Designing a nanobody against a bacterial DUF2750 protein

The site on this bacterial DUF2750 domain-containing protein asks a binder to handle several kinds of chemistry at once. Aromatic and aliphatic side chains lie among arginines and acidic residues, and a loop offers backbone groups for hydrogen bonding. A binder has to cover the greasy surface without leaving buried polar groups short of partners.

Target sequence: MGQSSAQYHQFFIEIKKSEKIWTLRDEGGFPSPISVSGNRVMPFWSSKRRVQSIIKNVNTYSLFKSYEISYQDFIDRWLPGLKNDHFLVGINWTGSKVTGYDLEPEEVLKHLNNLIF

Starting nanobody (VHH): QVQLVETGGGLVQPGGSLRLSCTASGFTFDTYNMNWVRQAPGKGLEWLSGIWAFDGETSYADSVKGRFTISRDNAKNTLYLQMNSLQPDDTAVYFCARSPFGQLGKDLGNLVYWGQGTQVTVSS

Modelled complex:
């Protein structure tokens, strides 16, 4: 089982159960790096511990602060806003290069709607 | 279509106060960070202040910190700038602008949606 695949699956399970999502922010906003394919991607994590590990271990993000989002706000306000501005959603990015799966906002919503638990 | 309309500009004496308003339409106002920017005669654009959508935190340029106060009323889709202790150097056209999702407009190159502006003149 690959590390990225495990983190990907845990994202959906954990946010559905905890009803919380985390990202990180500095004085300029939430990060939205451009992927090699030219897409802007905003990263999200399914636990505060995951975000704090990124802040601690990745120099690019060392001056950011964790930012908690309620599940309801994520669904009702964040995913629609990301779709409107053509962002992808970064899923539990990990490692020193801060990599992982990136999904369309609609794909994230479809995954969440398909989880009954 | 996104529309931003500033009002409240005018002539005021040094030391005076004005309150600018910006009425927004064509988008979900409460999900976007909003900004005030000004352009003095013959000068470039200067970002003044921004207000975050989700937590209402505010940020100010050093040139206006302590004198200007940004606020928003999400129920009225309106952004405000209270300007106190105005001086001749504050004479400018004042613009309201919408940030891209999740961004504050301190980097002016990111701002796509702007109002038409309102003139503020501070003169004795």
């Amino acid at each position: 089982m690959g590390q990225s695949s495990a983190q990907y699956h845990q994202f959906f399970i954990e946010i559905k159960k905890s009803e919380k999502i985390w990202t990180l922010r500095d004085e300029g906003g939430f990060p939205s790096p451009i992927s090699v394919s030219g897409n802007r991607v905003m990263p999200f994590w399914s636990s505060k511990r995951r975000v704090q590990s990124i802040i601690k271990n990745v120099n690019t993000y060392s001056l950011f602060k964790s930012y908690e989002i309620s599940y309801q706000d994520f669904i009702d306000r964040w995913l629609p806003g990301l779709k409107n501005d053509h962002f992808l959603v970064g899923i539990n990015w990990t490692g020193s290069k801060v990599t992982g799966y990136d999904l369309e906002p609609e794909e994230v919503l479809k995954h969440l709607n398909n989880l009954i638990f | 279509q996104v529309q931003l309309v500033e009002t409240g500009g005018g002539l005021v004496q040094p030391g005076g106060s004005l309150r600018l308003s910006c009425t927004a339409s064509g988008f979900t106002f409460d999900t976007y960070n909003m900004n005030w920017v000004r352009q003095a005669p013959g000068k470039g654009l200067e970002w003044l202040s921004g207000i975050w959508a989700f937590d209402g935190e505010t940020s100010y340029a050093d040139s206006v910190k302590g004198r200007f106060t940004i606020s928003r009323d999400n129920a009225k889709n309106t952004l405000y700038l209270q300007m106190n202790s105005l001086q001749p150097d504050d004479t400018a056209v004042y613009f309201c602008a919408r940030s891209p999702f999740g961004q504050l407009g301190k980097d002016l190159g990111n701002l796509v949606y702007w109002g038409q502006g309102t003139q503020v003149t501070v003169s004795s």

All structures here are computed, and the effect of each mutation is inferred from the predicted interface rather than measured. Residues are numbered sequentially along each chain, not by an antibody scheme.

In the starting model, the binder's CDR1 meets the target's helical residues R77 and N84. In CDR2, W52 and F54 provide aromatic packing, while D55 and E57 form salt bridges with target R25. In CDR3, R98 pairs with target D85, F101 sits among target M42, W78, G81, L82 and D85, and residues 102 to 104 hydrogen-bond to the target's loop backbone. Each mutant is compared with the baseline, the best design up to that point.

Q: Should the mutant combining T31I and Y32F in CDR1 bind the target worse than the starting baseline?

A: No, it is predicted to bind better, and both mutations are carried forward. Binder I31 rests against target R77, as the threonine does. At position 32, losing the hydroxyl exchanges a hydrogen bond to target N84 for ring packing against N84 and D85. A less polar surface may suit these helical residues, but this mutant cannot separate the effects of its two mutations.

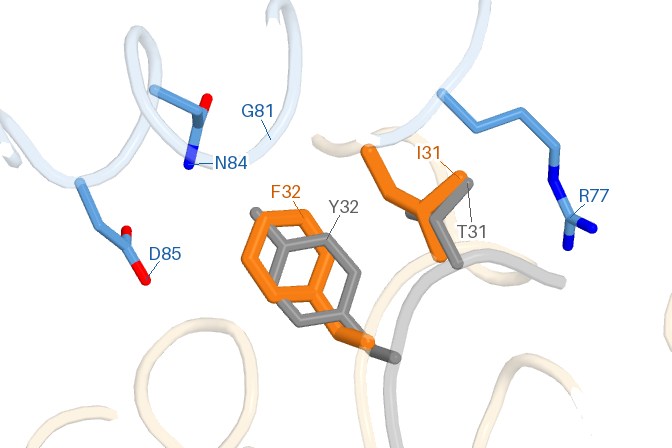
T31I and Y32F with target R77, G81, N84 and D85, showing old side chains in gray, new ones in orange and target residues in blue. In every panel, a dashed line is a polar contact in that particular model; the text follows the consensus of the predictions, so the two can differ.

Q: What is the impact of N110S, in CDR3, on binding strength?

A: Predicted binding strength decreases, so N110 stays. Neither asparagine nor serine holds a steady contact with the target, and the contacts do not explain the loss.

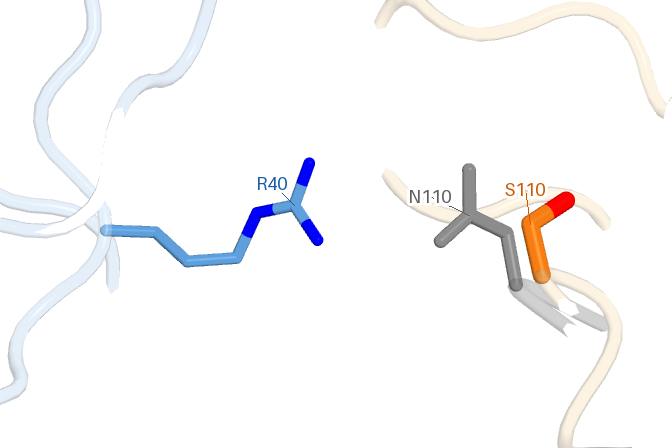
N110S shown with target R40.

Q: Up, down or flat: how does P100I, in CDR3, affect binding?

A: Up, in the prediction, and I100 joins the baseline. Proline only grazes target R40 and D85, whereas isoleucine packs against both and reaches target F87. The neighbouring binder residue, F101, also gains contact with F87. A branched hydrocarbon side chain probably covers surface that proline's compact ring leaves open.

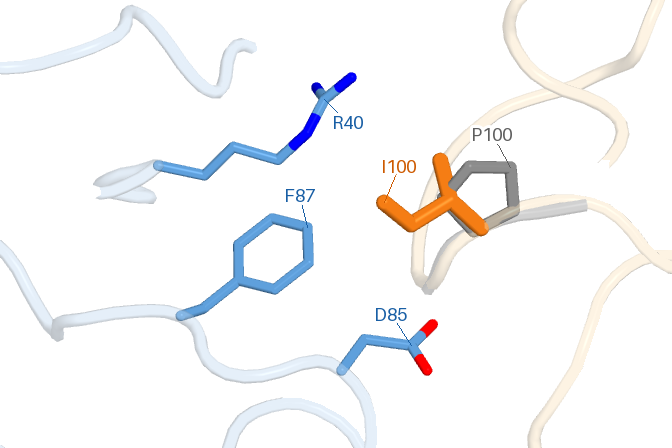
P100I with target R40, D85 and F87.

Q: What is the verdict on F101Y, in CDR3?

A: Strongly detrimental to predicted binding, so F101 stays. Tyrosine keeps the contacts with target W78, G81, L82, D85 and F87, along with the backbone hydrogen bond to D85, but loses target M42. The likely difficulty is its hydroxyl, which adds length and polarity in a largely hydrophobic pocket.

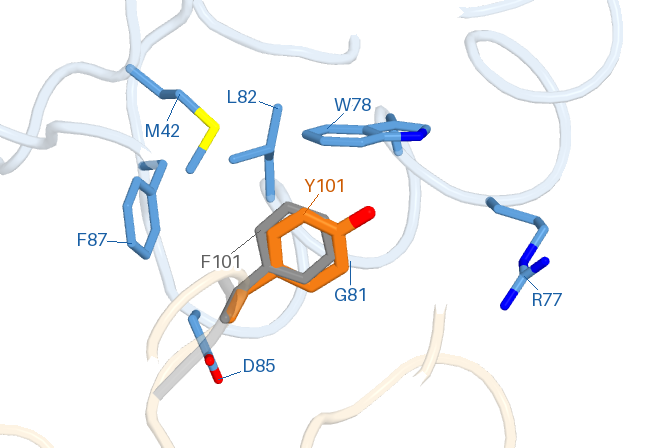
F101Y among target M42, W78, G81, L82, D85 and F87.

Q: Should the CDR1 mutant F32N bind worse than the baseline?

A: Yes, it is expected to bind worse and is dropped. The baseline's phenylalanine lies against target N84, while asparagine merely brushes target D85. A small amide seems unable to replace the ring's broad packing surface, even beside polar target residues.

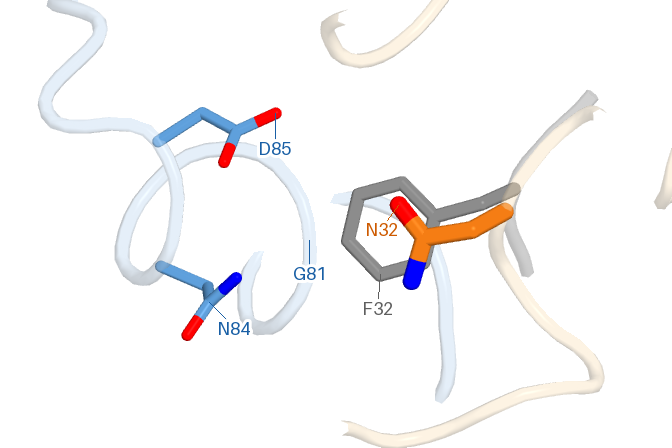
F32N with target G81, N84 and D85.

Q: What impact does I100V, in CDR3, have on binding strength?

A: Computed binding strength is about the same, and the baseline keeps I100. Valine still packs against target R40 and F87 but gives up D85, while binder N110 gains a hydrogen bond to target R40. The smaller branched side chain may preserve the packing that matters, or the new bond may offset a loss.

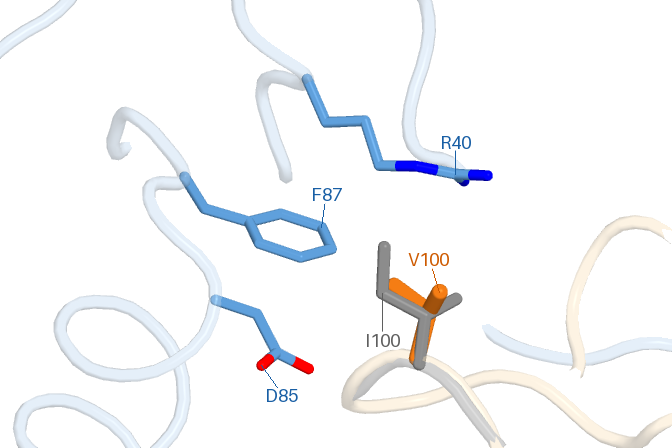
I100V with target R40, D85 and F87.

Q: Does binding go up, go down or stay flat with D55T, in CDR2?

A: Roughly flat, as modelled, so D55 remains. The salt bridge from this position to target R25 disappears, and threonine settles against target Y67 instead. That charge pair appears replaceable, perhaps because binder E57 also pairs with R25.

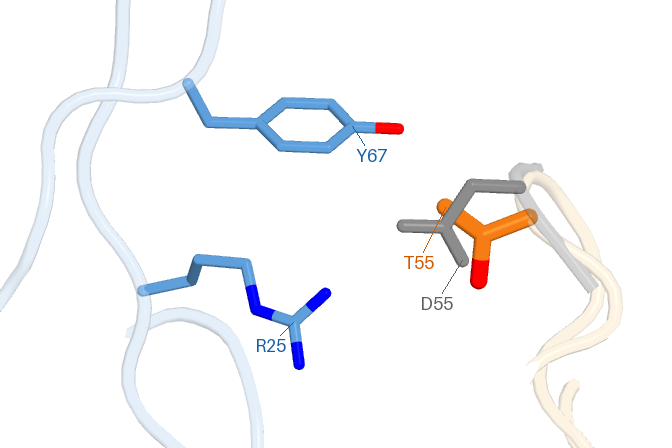
D55T with target R25 and Y67.

Q: Verdict on F32L, in CDR1?

A: Detrimental in the prediction, and F32 is retained. Leucine loses the packing against target N84 and makes only glancing contact with D85, much as asparagine does. Since both a polar and a greasy replacement fall short, the size or flat shape of the ring probably matters more than hydrophobicity alone.

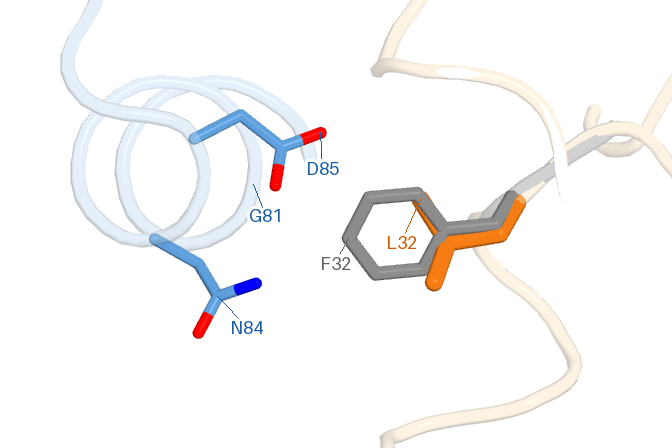
F32L with target G81, N84 and D85.

Q: Should F101M, in CDR3, leave the nanobody binding worse than the baseline?

A: Yes, predicted binding is worse, and the mutation is set aside. Methionine keeps the backbone hydrogen bond to target D85 and most of the packing but, like tyrosine, loses target M42. A flexible chain probably fills the pocket less fully than a phenyl ring. Its nonpolar character may explain why it costs less than tyrosine.

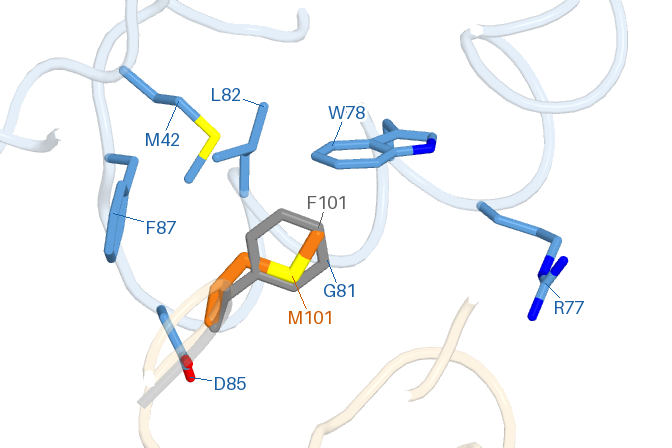
F101M among target M42, W78, G81, L82, D85 and F87.

Q: How does D55F, in CDR2, affect binding strength?

A: Modelled binding strength decreases, so D55 stays. Phenylalanine trades the salt bridge with target R25 for packing against target Y67. Threonine makes the same trade without a clear penalty, so the lost bridge alone does not explain this result. A bulky hydrophobic ring may be harder to accommodate here.

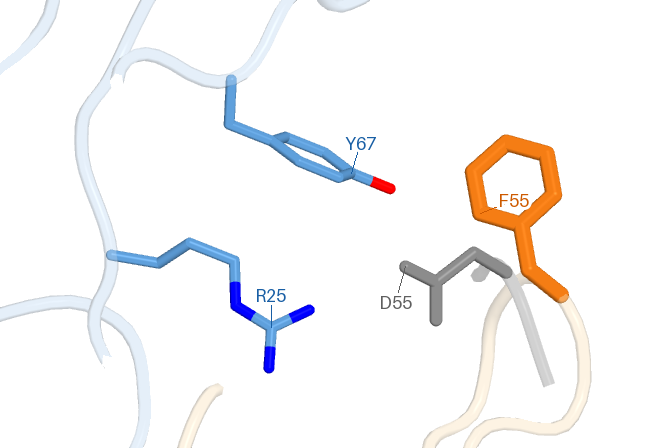
D55F with target R25 and Y67.

Q: Up, down or flat for Q103A, in CDR3?

A: About flat, by prediction, and Q103 is kept. Glutamine hydrogen-bonds to the backbone of target F30, whereas alanine only skims target G28 and G29. The bond seems to add little overall, as can happen when a polar group must give up bonds to water in order to form it.

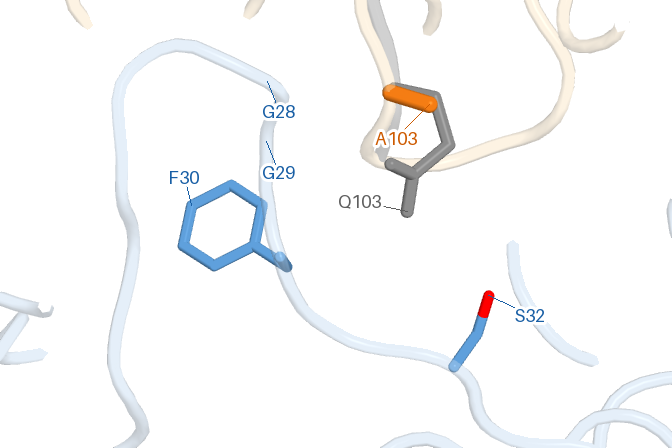
Q103A with target G28, G29, F30 and S32.

Q: What is the verdict on W52F, in CDR2?

A: Beneficial to predicted binding, and F52 enters the baseline. Tryptophan lies against target R25, G28, G29 and F30, and phenylalanine keeps all of these except G28. No new contact accounts for the gain, though the smaller ring may fit more comfortably against the target's loop.

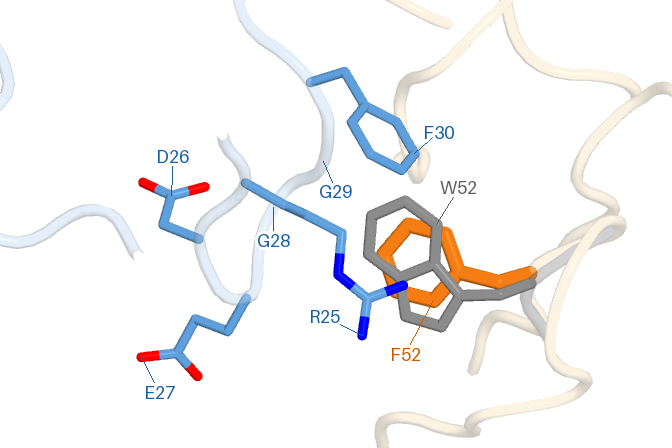
W52F with target R25, D26, E27, G28, G29 and F30.

Q: Should the mutant with D55E in CDR2 and R98Y in CDR3 bind worse than the baseline?

A: Yes, it is predicted to bind far worse, and neither mutation is kept. Although still acidic, binder E55 loses the salt bridge to target R25, instead packing against target Y67 and hydrogen-bonding to it. At position 98, the salt bridge to target D85 is gone, and tyrosine finds no lasting contact. Elsewhere, binder F52 loses target F30, and binder I100 loses target D85 and F87. This wider disruption plausibly explains the size of the drop, but neither mutation can be blamed individually.

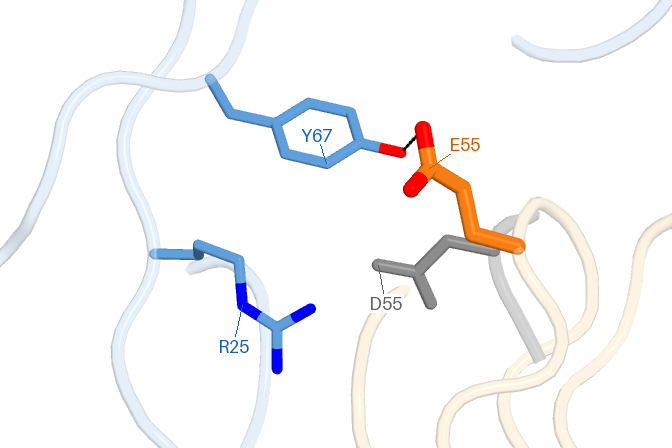
D55E with target R25 and Y67.

Q: What is the impact of F32W, in CDR1, on binding strength?

A: Predicted binding strength is essentially unaffected, so F32 remains. Tryptophan keeps the packing against target N84 and adds D85, which fits a preference for an aromatic ring here. However, target D85 loses its salt bridge with binder R98 and its contact with binder I100. The gains and losses may cancel.

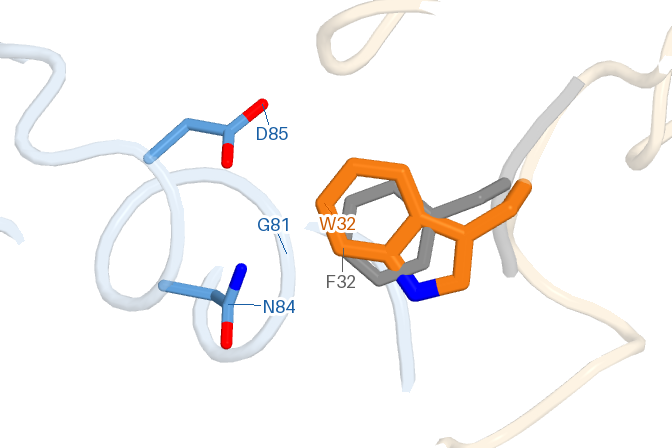
F32W with target G81, N84 and D85.

Q: Up, down or flat: what does G102L, in CDR3, do to binding?

A: Sharply down in the prediction, and G102 stays. Glycine forms a backbone-to-backbone hydrogen bond with target F30, which leucine replaces with packing against target F30, M42 and W78. Binder Q103 gains a hydrogen bond to target S32, but binder F101 loses target M42, binder L104 loses its backbone bond to target G28, and binder E57 loses its salt bridge to target R25. The added side chain probably competes with F101 for space and disturbs the close pairing of the backbones.

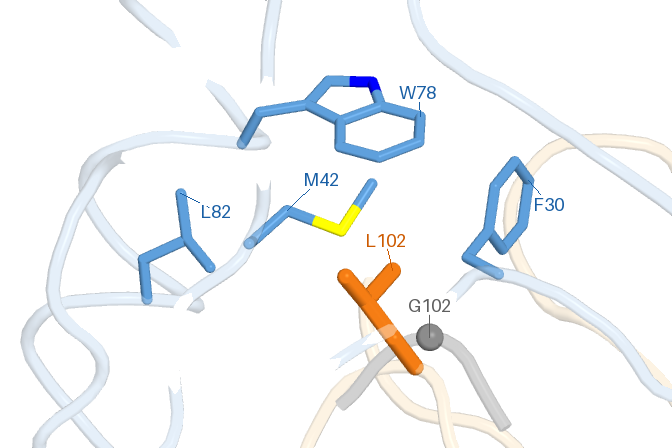
G102L with target F30, M42, W78 and L82.

Q: Should the CDR1 mutant I31V bind worse than the baseline?

A: No, it is expected to bind about as well, and I31 is retained. Both side chains lean on target R77, so isoleucine's extra carbon appears to contribute little.

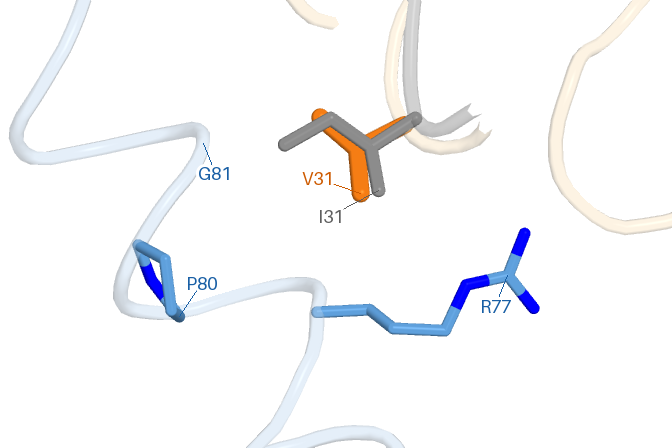
I31V with target R77, P80 and G81.

The best design overall carries T31I, Y32F, W52F and P100I. It is predicted to bind far better than the starting nanobody, and its interface is modelled with confidence.

Final nanobody: QVQLVETGGGLVQPGGSLRLSCTASGFTFDIFNMNWVRQAPGKGLEWLSGIFAFDGETSYADSVKGRFTISRDNAKNTLYLQMNSLQPDDTAVYFCARSIFGQLGKDLGNLVYWGQGTQVTVSS

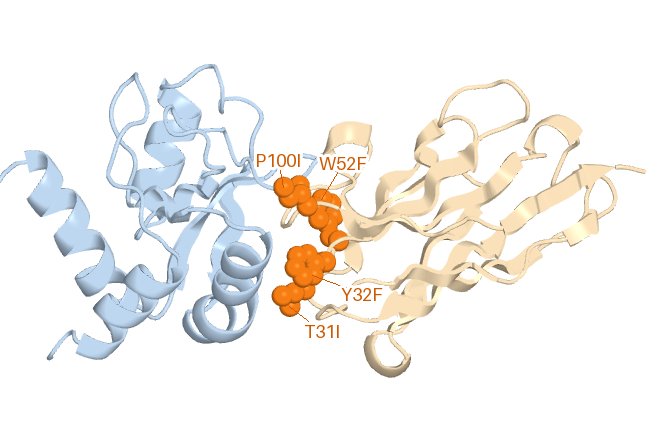
The whole final complex, with the target in pale blue, the binder in pale orange and side chains that differ from the start as orange spheres.

For this target, the predictions favor an interface built around the binder's CDR3. They favor phenylalanine at 101 in the pocket lined by target M42, W78 and L82, glycine at 102 against the target's loop backbone, and isoleucine or valine at 100 against target R40 and F87. In the other binder loops, they favor phenylalanine over tryptophan at 52, and either of those rings at 32. Binder position 31 accepts isoleucine or valine, 55 accepts aspartate or threonine, and 103 accepts glutamine or alanine.

The binder changes most strongly disfavored are tyrosine at 101, leucine at 102, and D55E combined with R98Y. The predictions also argue against methionine at 101, asparagine or leucine at 32, phenylalanine at 55 and serine at 110. Overall, they favor hydrophobic side chains sized to fit, with the backbone hydrogen bonds to the target's loop left intact.